Biochemist: What is the target, and where does the binder sit?

Structural biologist: It is a bacterial protein containing the N-terminal domain of anthranilate synthase component I. The site spans several strands and the neighboring helices and loops. All structures and effects here are computed, not measured.

Biochemist: The target sequence is MLIKQFPDKDKFIQLAGYNNVIPVCVEILADTETPVSLLKKIYKNKGPIFLFESVEGGERWGRYSFLGSSTRFHIRVFKKEVEIRGNGVSNKIQHNGKPLEVLRDFMSRYKPANMPELPRFWGGMVGYLTYEMVSFFEKIPNMLPENKPLAHFIIPDELIIFDNIRNTFFGIAIAFLDENQDPGQTYEEAATRIEAMLESMDSNPPEKNIQKSQAWPVF

The starting design, a 91-residue minibinder, is MTKEEKREKLDKVIKFFAKQLGRSPEEIRKQAEFIDEEDGTLYLRLEDSNFSLAIRLTDEDIVAVFFFEDDEGNIKAVKFGWKTEDDEDDE

A model of the two together, with the target as the first chain:
Amino acid sequence: MLIKQFPDKDKFIQLAGYNNVIPVCVEILADTETPVSLLKKIYKNKGPIFLFESVEGGERWGRYSFLGSSTRFHIRVFKKEVEIRGNGVSNKIQHNGKPLEVLRDFMSRYKPANMPELPRFWGGMVGYLTYEMVSFFEKIPNMLPENKPLAHFIIPDELIIFDNIRNTFFGIAIAFLDENQDPGQTYEEAATRIEAMLESMDSNPPEKNIQKSQAWPVF
Amino acid sequence: MTKEEKREKLDKVIKFFAKQLGRSPEEIRKQAEFIDEEDGTLYLRLEDSNFSLAIRLTDEDIVAVFFFEDDEGNIKAVKFGWKTEDDEDDE
């Protein structure tokens, strides 16, 4: 059951005047869905996926579960460089022993809209670092091959945030705008992605398994 | 990992972030909004950007999330875990 849609098109265009990352969202009653059942329904048998939970007030299970399988950028850290793939382009940046500076510099281009309706995390960069990455920059012997990543991140462009207390979820399509894009058109494209996400939830069986070889490494 | 192993690994991770961010490990510990050595969790606001960092140690790797901040600085401590869809075990 649809509870809410936000922002509307007019508000989106207003936000686009100050921001270049804007989520387009629906809030839906979860009924019998779980984070795992929703993930199975949205997974398209390709690309990395994630599922993680936050904690509010120290509760072990957390209020929110965050999941997604659609990616705007893949980011991998190697011994000498950071690789950023997106939009059909691969860019390699020498990090000179400071890969987090490269990541911070890349992310600094984004100015996300303030979305009080959403939990604090609704976008950004998700991934993992190997313990080898930590050791590598302390001049400890590293047995990892040169072509193995020390860290791997994605920047999602779609996700679901499940509210385990309200038993609702947000479906989110994240719009990334540059100066050449029409905000009205960008809104319509994001709304279409939301509609497609909702159709996937209606048509996919909840028991569909996701192959381990196609998923992010699990903690 | 034992609690002692998590504490030792978290200390190494804090030293790593301190070096990467141009700060001391003591500065990182004081600036962290939340440290849970039993869970291996660290939450750090990156004051020179609109991002915060949340990490959690696992047996195999360090799950990390950089997430957007609003300009008002409304930040809450966040704990998190990383799970695949293939796991029936949530632990």

What does the first trial, Q20V+V65Y+E85Y, do?

Structural biologist: The predicted effect is strongly negative, and no reliable pose emerges. In the starting design, binder Gln20 hydrogen-bonds to the backbone of target Gly97 and Leu100, which valine's side chain cannot do. Binder Val65 nestles against target Phe52, Phe121 and Val126, where tyrosine may be too large, while Glu85 is peripheral. The blame cannot be apportioned.

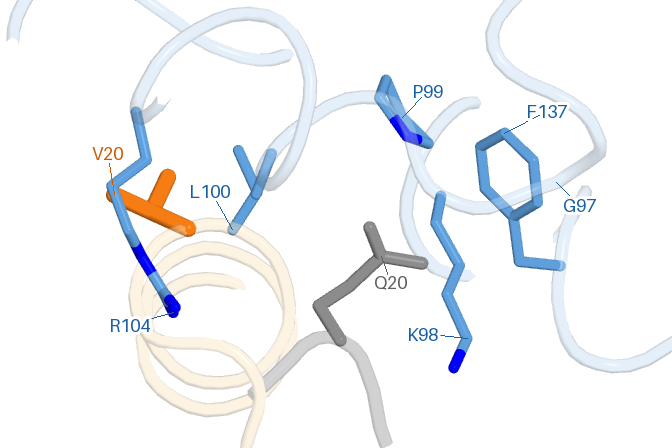
Q20V near target Gly97, Lys98, Pro99 and Leu100, with the old side chain gray, the new one orange and target residues blue. These views use one predicted model apiece and draw its polar contacts as dashes; only those that persist from model to model count as bonds in the text.

Biochemist: What about F16M?

Structural biologist: Predicted affinity falls sharply, again without a dependable pose. Phe16, in the binder's first helix, rests against target Leu129, Met133, Val134 and Phe137. Methionine is also hydrophobic, so the patch probably favors the shape of a rigid phenyl ring.

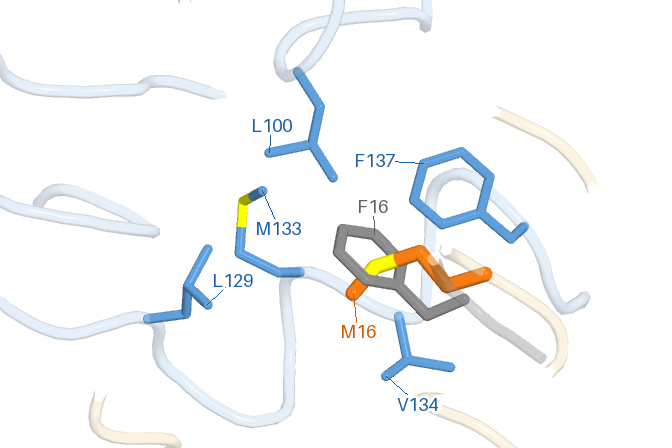
F16M among target Leu100, Leu129, Met133, Val134 and Phe137.

Biochemist: And A77P?

Structural biologist: It is predicted to be beneficial, and becomes the working design. Binder Ala77, in a loop, only grazes target Val55, and proline makes no lasting contact. Elsewhere, binder Phe68 gains target Tyr110 and Phe16 loses target Leu129. Proline may stiffen the loop usefully, but the contacts offer no clear explanation.

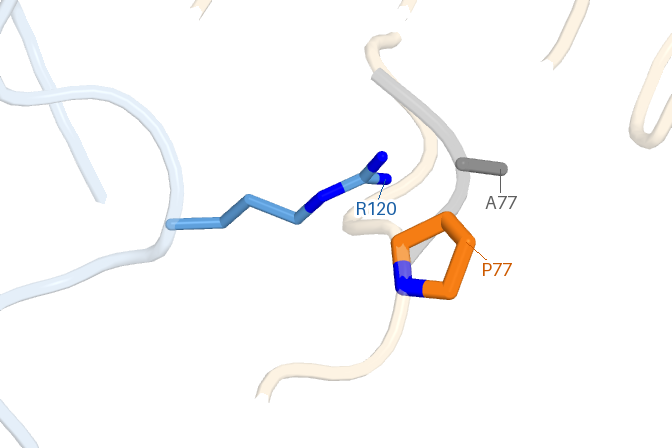
A77P with target Arg120.

Biochemist: How does D61N+F68W compare with that?

Structural biologist: Predicted affinity rises, so both edits join the working design. Binder Asn61 stays against target Tyr128 but loses the backbone hydrogen bond to Tyr131. Trp68, on the binder's fourth strand, keeps target Val21, Met107, Pro112 and Trp122 through Gly124, trades Tyr110 for Phe176, and gives up a backbone bond to Gly123. The larger ring may fill this hydrophobic hollow better, though neither edit is tested alone.

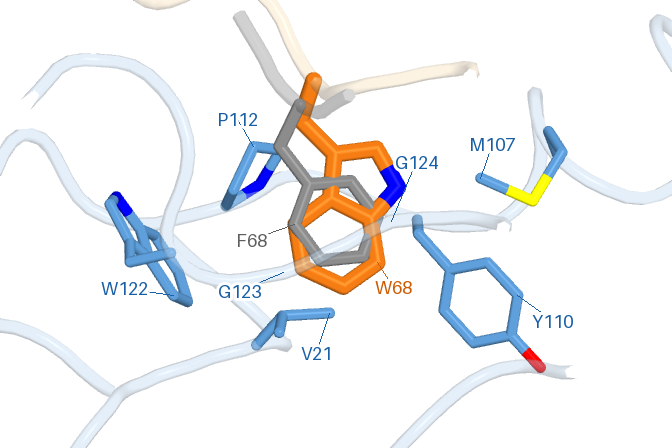
F68W among target Val21, Met107, Tyr110, Pro112 and Trp122.

Biochemist: Next is E72D+G81A+K83R.

Structural biologist: That is predicted to be neutral, and is not kept. The pose shifts, and binder Asp72 forms a salt bridge with target Arg120. Binder Arg83 hydrogen-bonds to the target's Tyr43, whereas lysine lay against Trp216; Ala81, like glycine, makes only glancing contact. Binder Ser52 and Phe67 lose Arg120, so gains and losses may cancel.

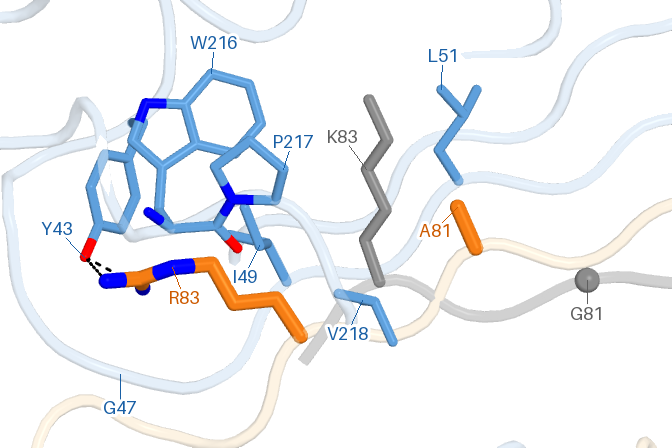
K83R and G81A near target Tyr43, Leu51, Trp216 and Val218.

Biochemist: What happens with Q20D+N61V+G81Y?

Structural biologist: Predicted affinity holds steady, and the working design stands. In a shifted pose, binder Asp20 hydrogen-bonds to the backbone of target Leu100 and Glu101, plausibly standing in for glutamine. Binder Val61 adds target Phe219, and Tyr81 makes a backbone bond with target Leu51. Against that, binder Ser52, Phe67 and Glu69 let go of target Arg120.

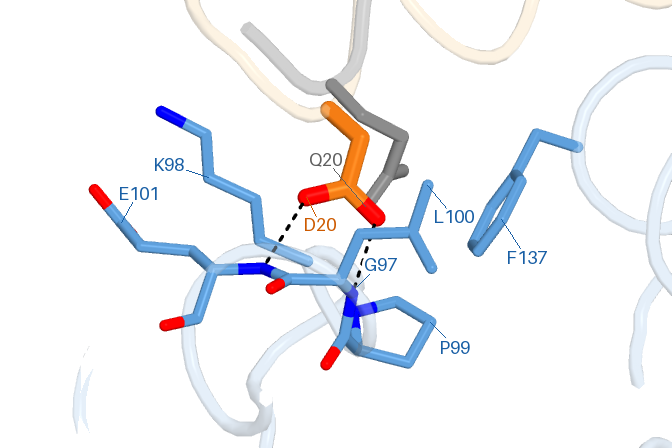
Q20D beside target Lys98, Pro99, Leu100 and Glu101.

Biochemist: And E69D by itself?

Structural biologist: The predicted effect is negligible, so the binder's loop keeps Glu69. Aspartate is shorter but preserves the salt bridge to target Arg120, suggesting that either acid can reach it.

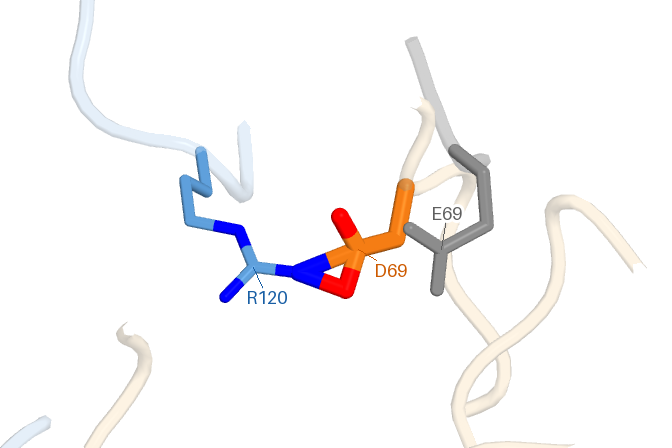
E69D with target Arg120.

Biochemist: Where does F16Y+R56E+N61D lead?

Structural biologist: It is predicted to bind far worse, and is dropped. Binder Tyr16 keeps target Met133, Val134 and Phe137 and adds Leu100 as the pose moves. Binder position 56 has no stable target contact either way, and Asp61 regains the backbone bond to target Tyr131. These contacts do not explain the fall. A hydroxyl in a hydrophobic patch could be costly, but so could the added negative charge.

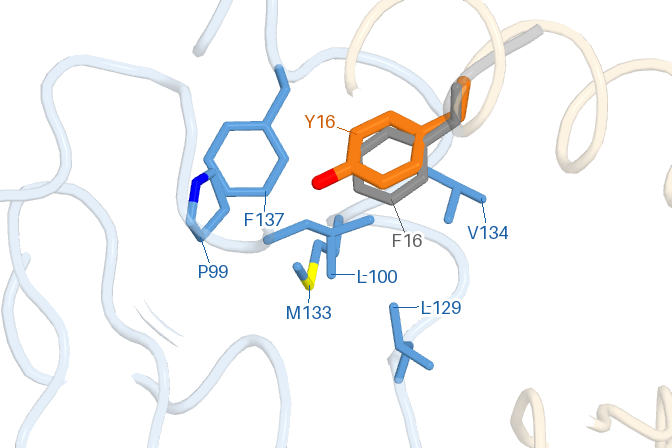
F16Y among target Leu100, Met133, Val134 and Phe137.

Biochemist: What of Q20M+E72A?

Structural biologist: The predicted effect is negative, and neither edit stays. Binder Met20 still touches target Pro99 and Leu100 but loses glutamine's hydrogen bonds to the target backbone, and the pose shifts. Binder position 72 is marginal before and after, so the lost bonds are the likelier cause, though unproven.

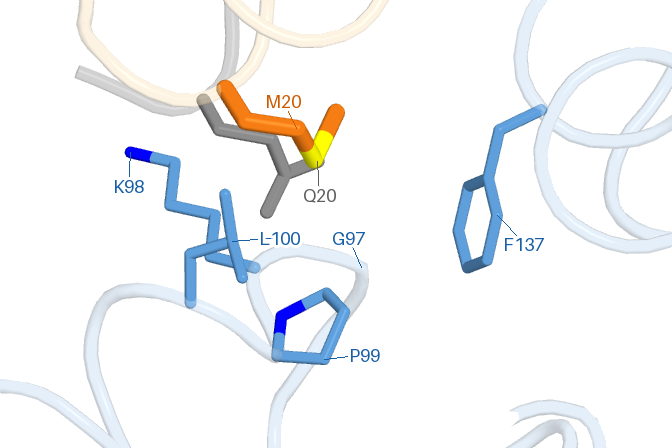
Q20M near target Gly97, Lys98, Pro99 and Leu100.

Biochemist: Then F51W+F80Q?

Structural biologist: Predicted affinity is essentially unchanged, as is the working design. Trp51, on the binder's third strand, meets target Arg104 and Met107 just as phenylalanine does. Gln80, on its fifth, still lies against target Phe52. Neither spot appears to need phenylalanine specifically.

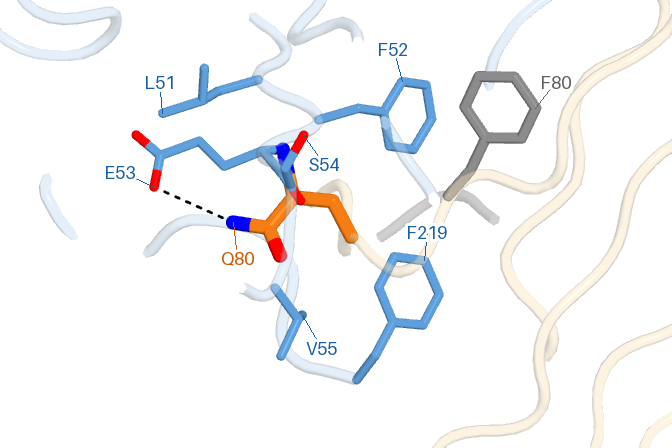
F80Q beside target Leu51, Phe52, Glu53 and Ser54.

Biochemist: How does V63L+F67G fare?

Structural biologist: The pair is predicted to be neutral, and is set aside. Binder position 63 only brushes the target with either residue. Gly67 gives up the ring's packing against target Arg120 and Phe121, but the pose adjusts and binder Ile75 reaches Phe121, which may compensate.

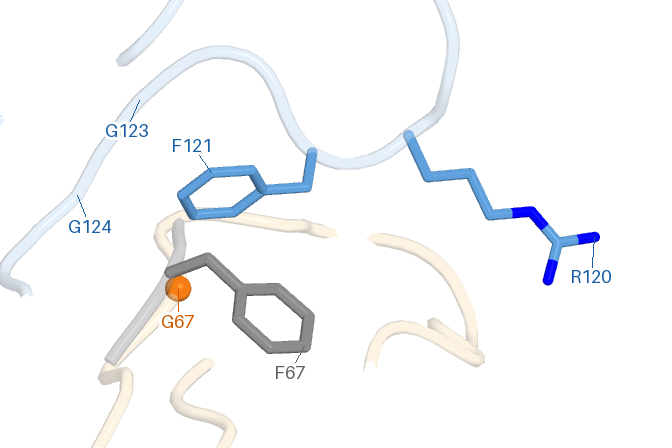
F67G near target Arg120, Phe121, Gly123 and Gly124.

Biochemist: What does N61H do?

Structural biologist: It is predicted to bind about as well, so Asn61 remains. Binder His61 keeps target Tyr128, adds Thr130 and recovers the backbone bond to Tyr131, while binder Ser52 loses target Arg120. Extra contacts at this loop position evidently need not bring a predicted gain.

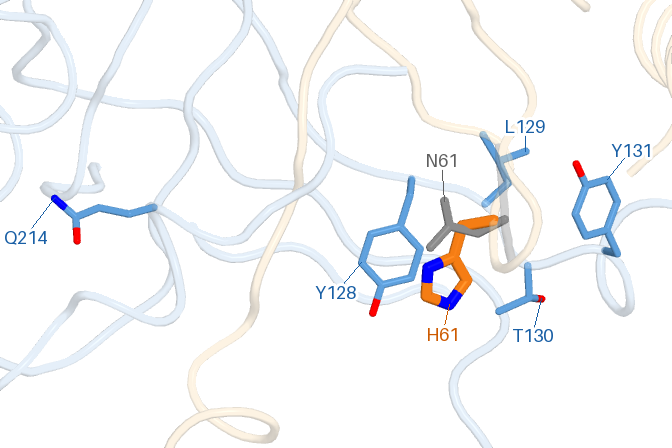
N61H beside target Tyr128, Thr130 and Tyr131.

Biochemist: And E33D+I62A+V63L?

Structural biologist: Predicted affinity hardly moves, and nothing carries forward. Binder Asp33 loses glutamate's salt bridge to target Arg120. Binder Ala62 sheds isoleucine's packing against target Leu129 and Tyr131 but keeps the backbone pairing with Leu129. In the shifted pose, binder Leu63 reaches target Phe219 and Val13 reaches target Val134, perhaps offsetting the losses.

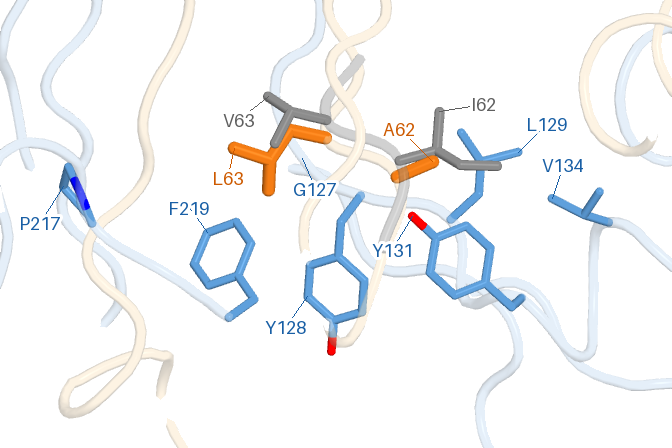
I62A and V63L near target Tyr128, Leu129, Tyr131 and Phe219.

Biochemist: What comes of Q20I+W68Y?

Structural biologist: It is predicted to be highly deleterious, and is discarded. The pose changes, and binder Ile20 touches target Leu100 and Phe137 without glutamine's hydrogen bonds. Binder Tyr68 retains target Pro112 and Trp122 through Gly124 but loses Val21, Met107 and Phe176. A polar anchor is gone and the hollow looks less well filled; either could be responsible.

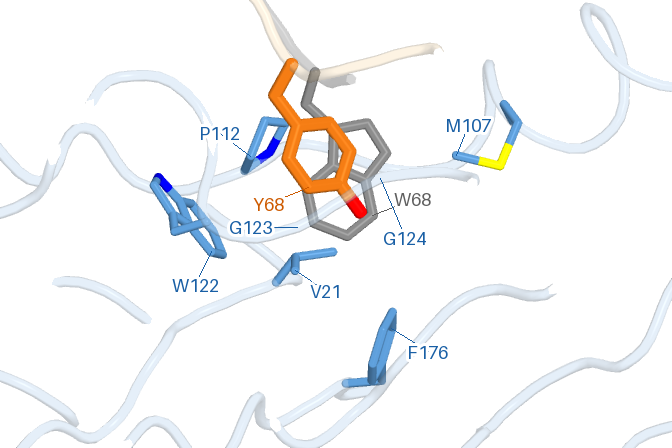
W68Y among target Val21, Met107, Pro112, Trp122 and Phe176.

Biochemist: What about Q20E alone?

Structural biologist: The predicted effect is neutral, so Gln20 stays. Despite a shift in pose, binder Glu20 retains contact with target Lys98, Pro99 and Leu100. It loses the hydrogen bond to Gly97 but keeps the one to Leu100's backbone. Glutamine, aspartate and glutamate can all accept a bond from a backbone NH, unlike the hydrophobic residues tried here, which may explain the pattern.

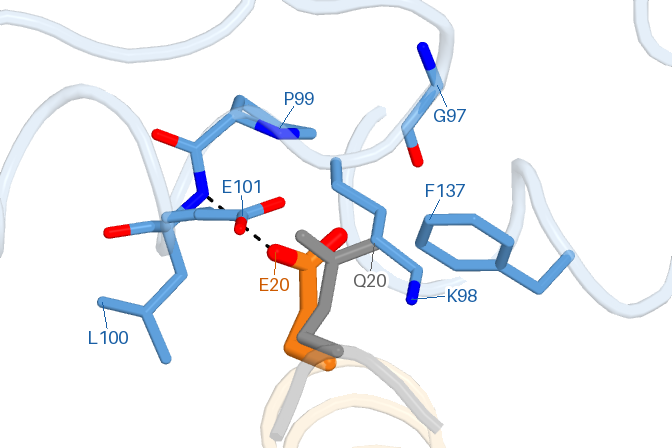
Q20E beside target Gly97, Lys98, Pro99 and Leu100.

Biochemist: Next, T58W+W68F+V78M?

Structural biologist: Predicted affinity falls steeply, and the working design is unchanged. Binder Trp58 loses the backbone hydrogen bond to target Tyr131, and binder Leu57 and Ile62 also leave that ring as the pose shifts. Binder Phe68 gains target Tyr110 but loses Trp122 and Phe176, while position 78 stays peripheral. Earlier designs hold a pose with Phe68, so disruption around Tyr131 may well contribute.

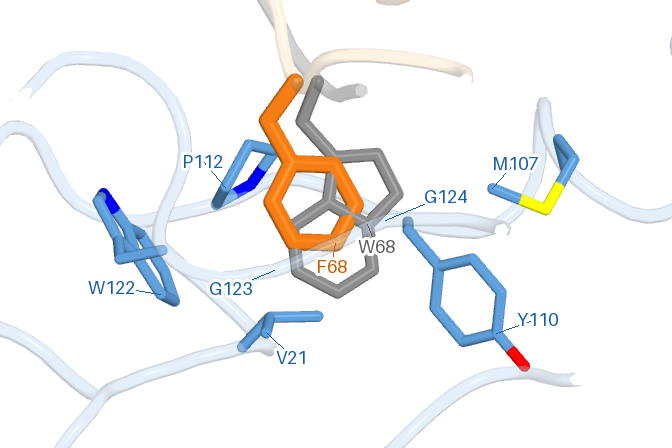
W68F among target Val21, Met107, Tyr110, Pro112 and Trp122.

Biochemist: How about W82M+D87Q?

Structural biologist: These edits are predicted to be neutral, and are not adopted. Binder Trp82 contacts target Phe50, Val126 and Gly127, whereas methionine finds no steady partner in the shifted pose. Binder position 87 has none either way. The contacts do not show why losing the ring costs so little.

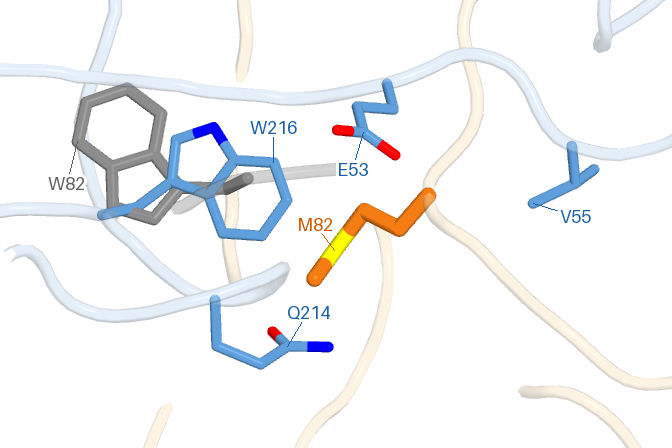
W82M near target Glu53, Val55, Gln214 and Trp216.

Biochemist: And F51L+N74K+K83R?

Structural biologist: This variant is predicted to bind better, and becomes the working design. Binder Leu51 keeps target Arg104 and Met107, and Lys74, like asparagine, has no persistent contact. Binder Arg83 leaves target Trp216 for a salt bridge with Glu53. As the pose shifts, binder Leu21 and Phe66 gain target Leu100, and Ala64 gains Phe153. The bridge may help, but K83R also appears in a neutral trial without it, so no edit earns sole credit.

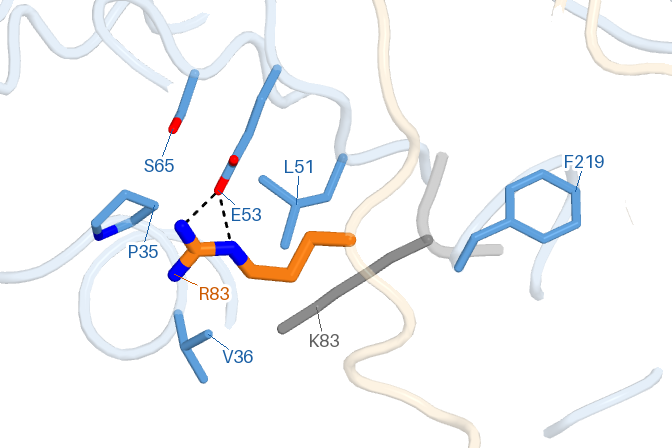
K83R near target Pro35, Leu51, Glu53 and Phe219.

Biochemist: Which design is best overall?

Structural biologist: That last one, carrying F51L+D61N+F68W+N74K+A77P+K83R. It is predicted to bind far better than the starting design, with a confidently modelled interface.

Its sequence is MTKEEKREKLDKVIKFFAKQLGRSPEEIRKQAEFIDEEDGTLYLRLEDSNLSLAIRLTDENIVAVFFWEDDEGKIKPVKFGWRTEDDEDDE

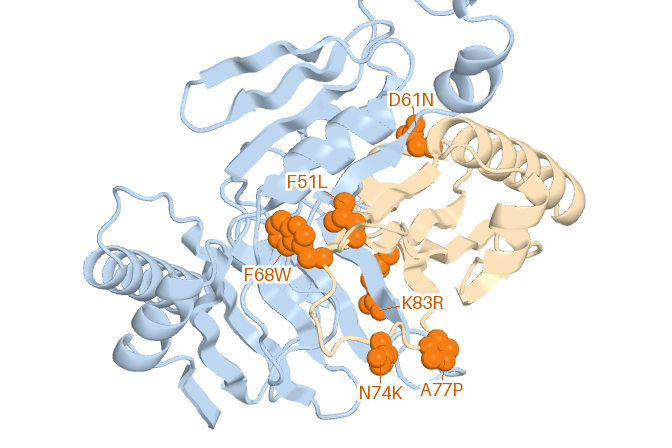
The final complex, with the target pale blue, the binder pale orange and side chains that differ from the start as orange spheres.

Biochemist: So what does this target want from a binder?

Structural biologist: The predictions favor strand pairing supported by hydrophobic side chains. Binder Ile62, Ala64 and Phe66 bond backbone to backbone with target Leu129, Gly127 and Met125, while Lys79 and Gly81 pair with target Val55 and Glu53. Around that framework, they favor phenylalanine at binder position 16, against target Met133, Val134 and Phe137, and a hydrogen-bond acceptor at 20, facing the backbone of target Leu100. Tryptophan at binder 68 appears to suit the hollow by target Val21, Met107 and Pro112.

The best design also has proline at 77, an acid at 69 for target Arg120 and arginine at 83 for target Glu53. Binder positions 51, 61, 67, 80 and 82 look tolerant. The predictions argue against methionine at 16 and, less certainly because those edits come in combinations, against tyrosine at 16 or 65, hydrophobic residues at 20, smaller rings at 68 and tryptophan at 58, beside target Tyr131.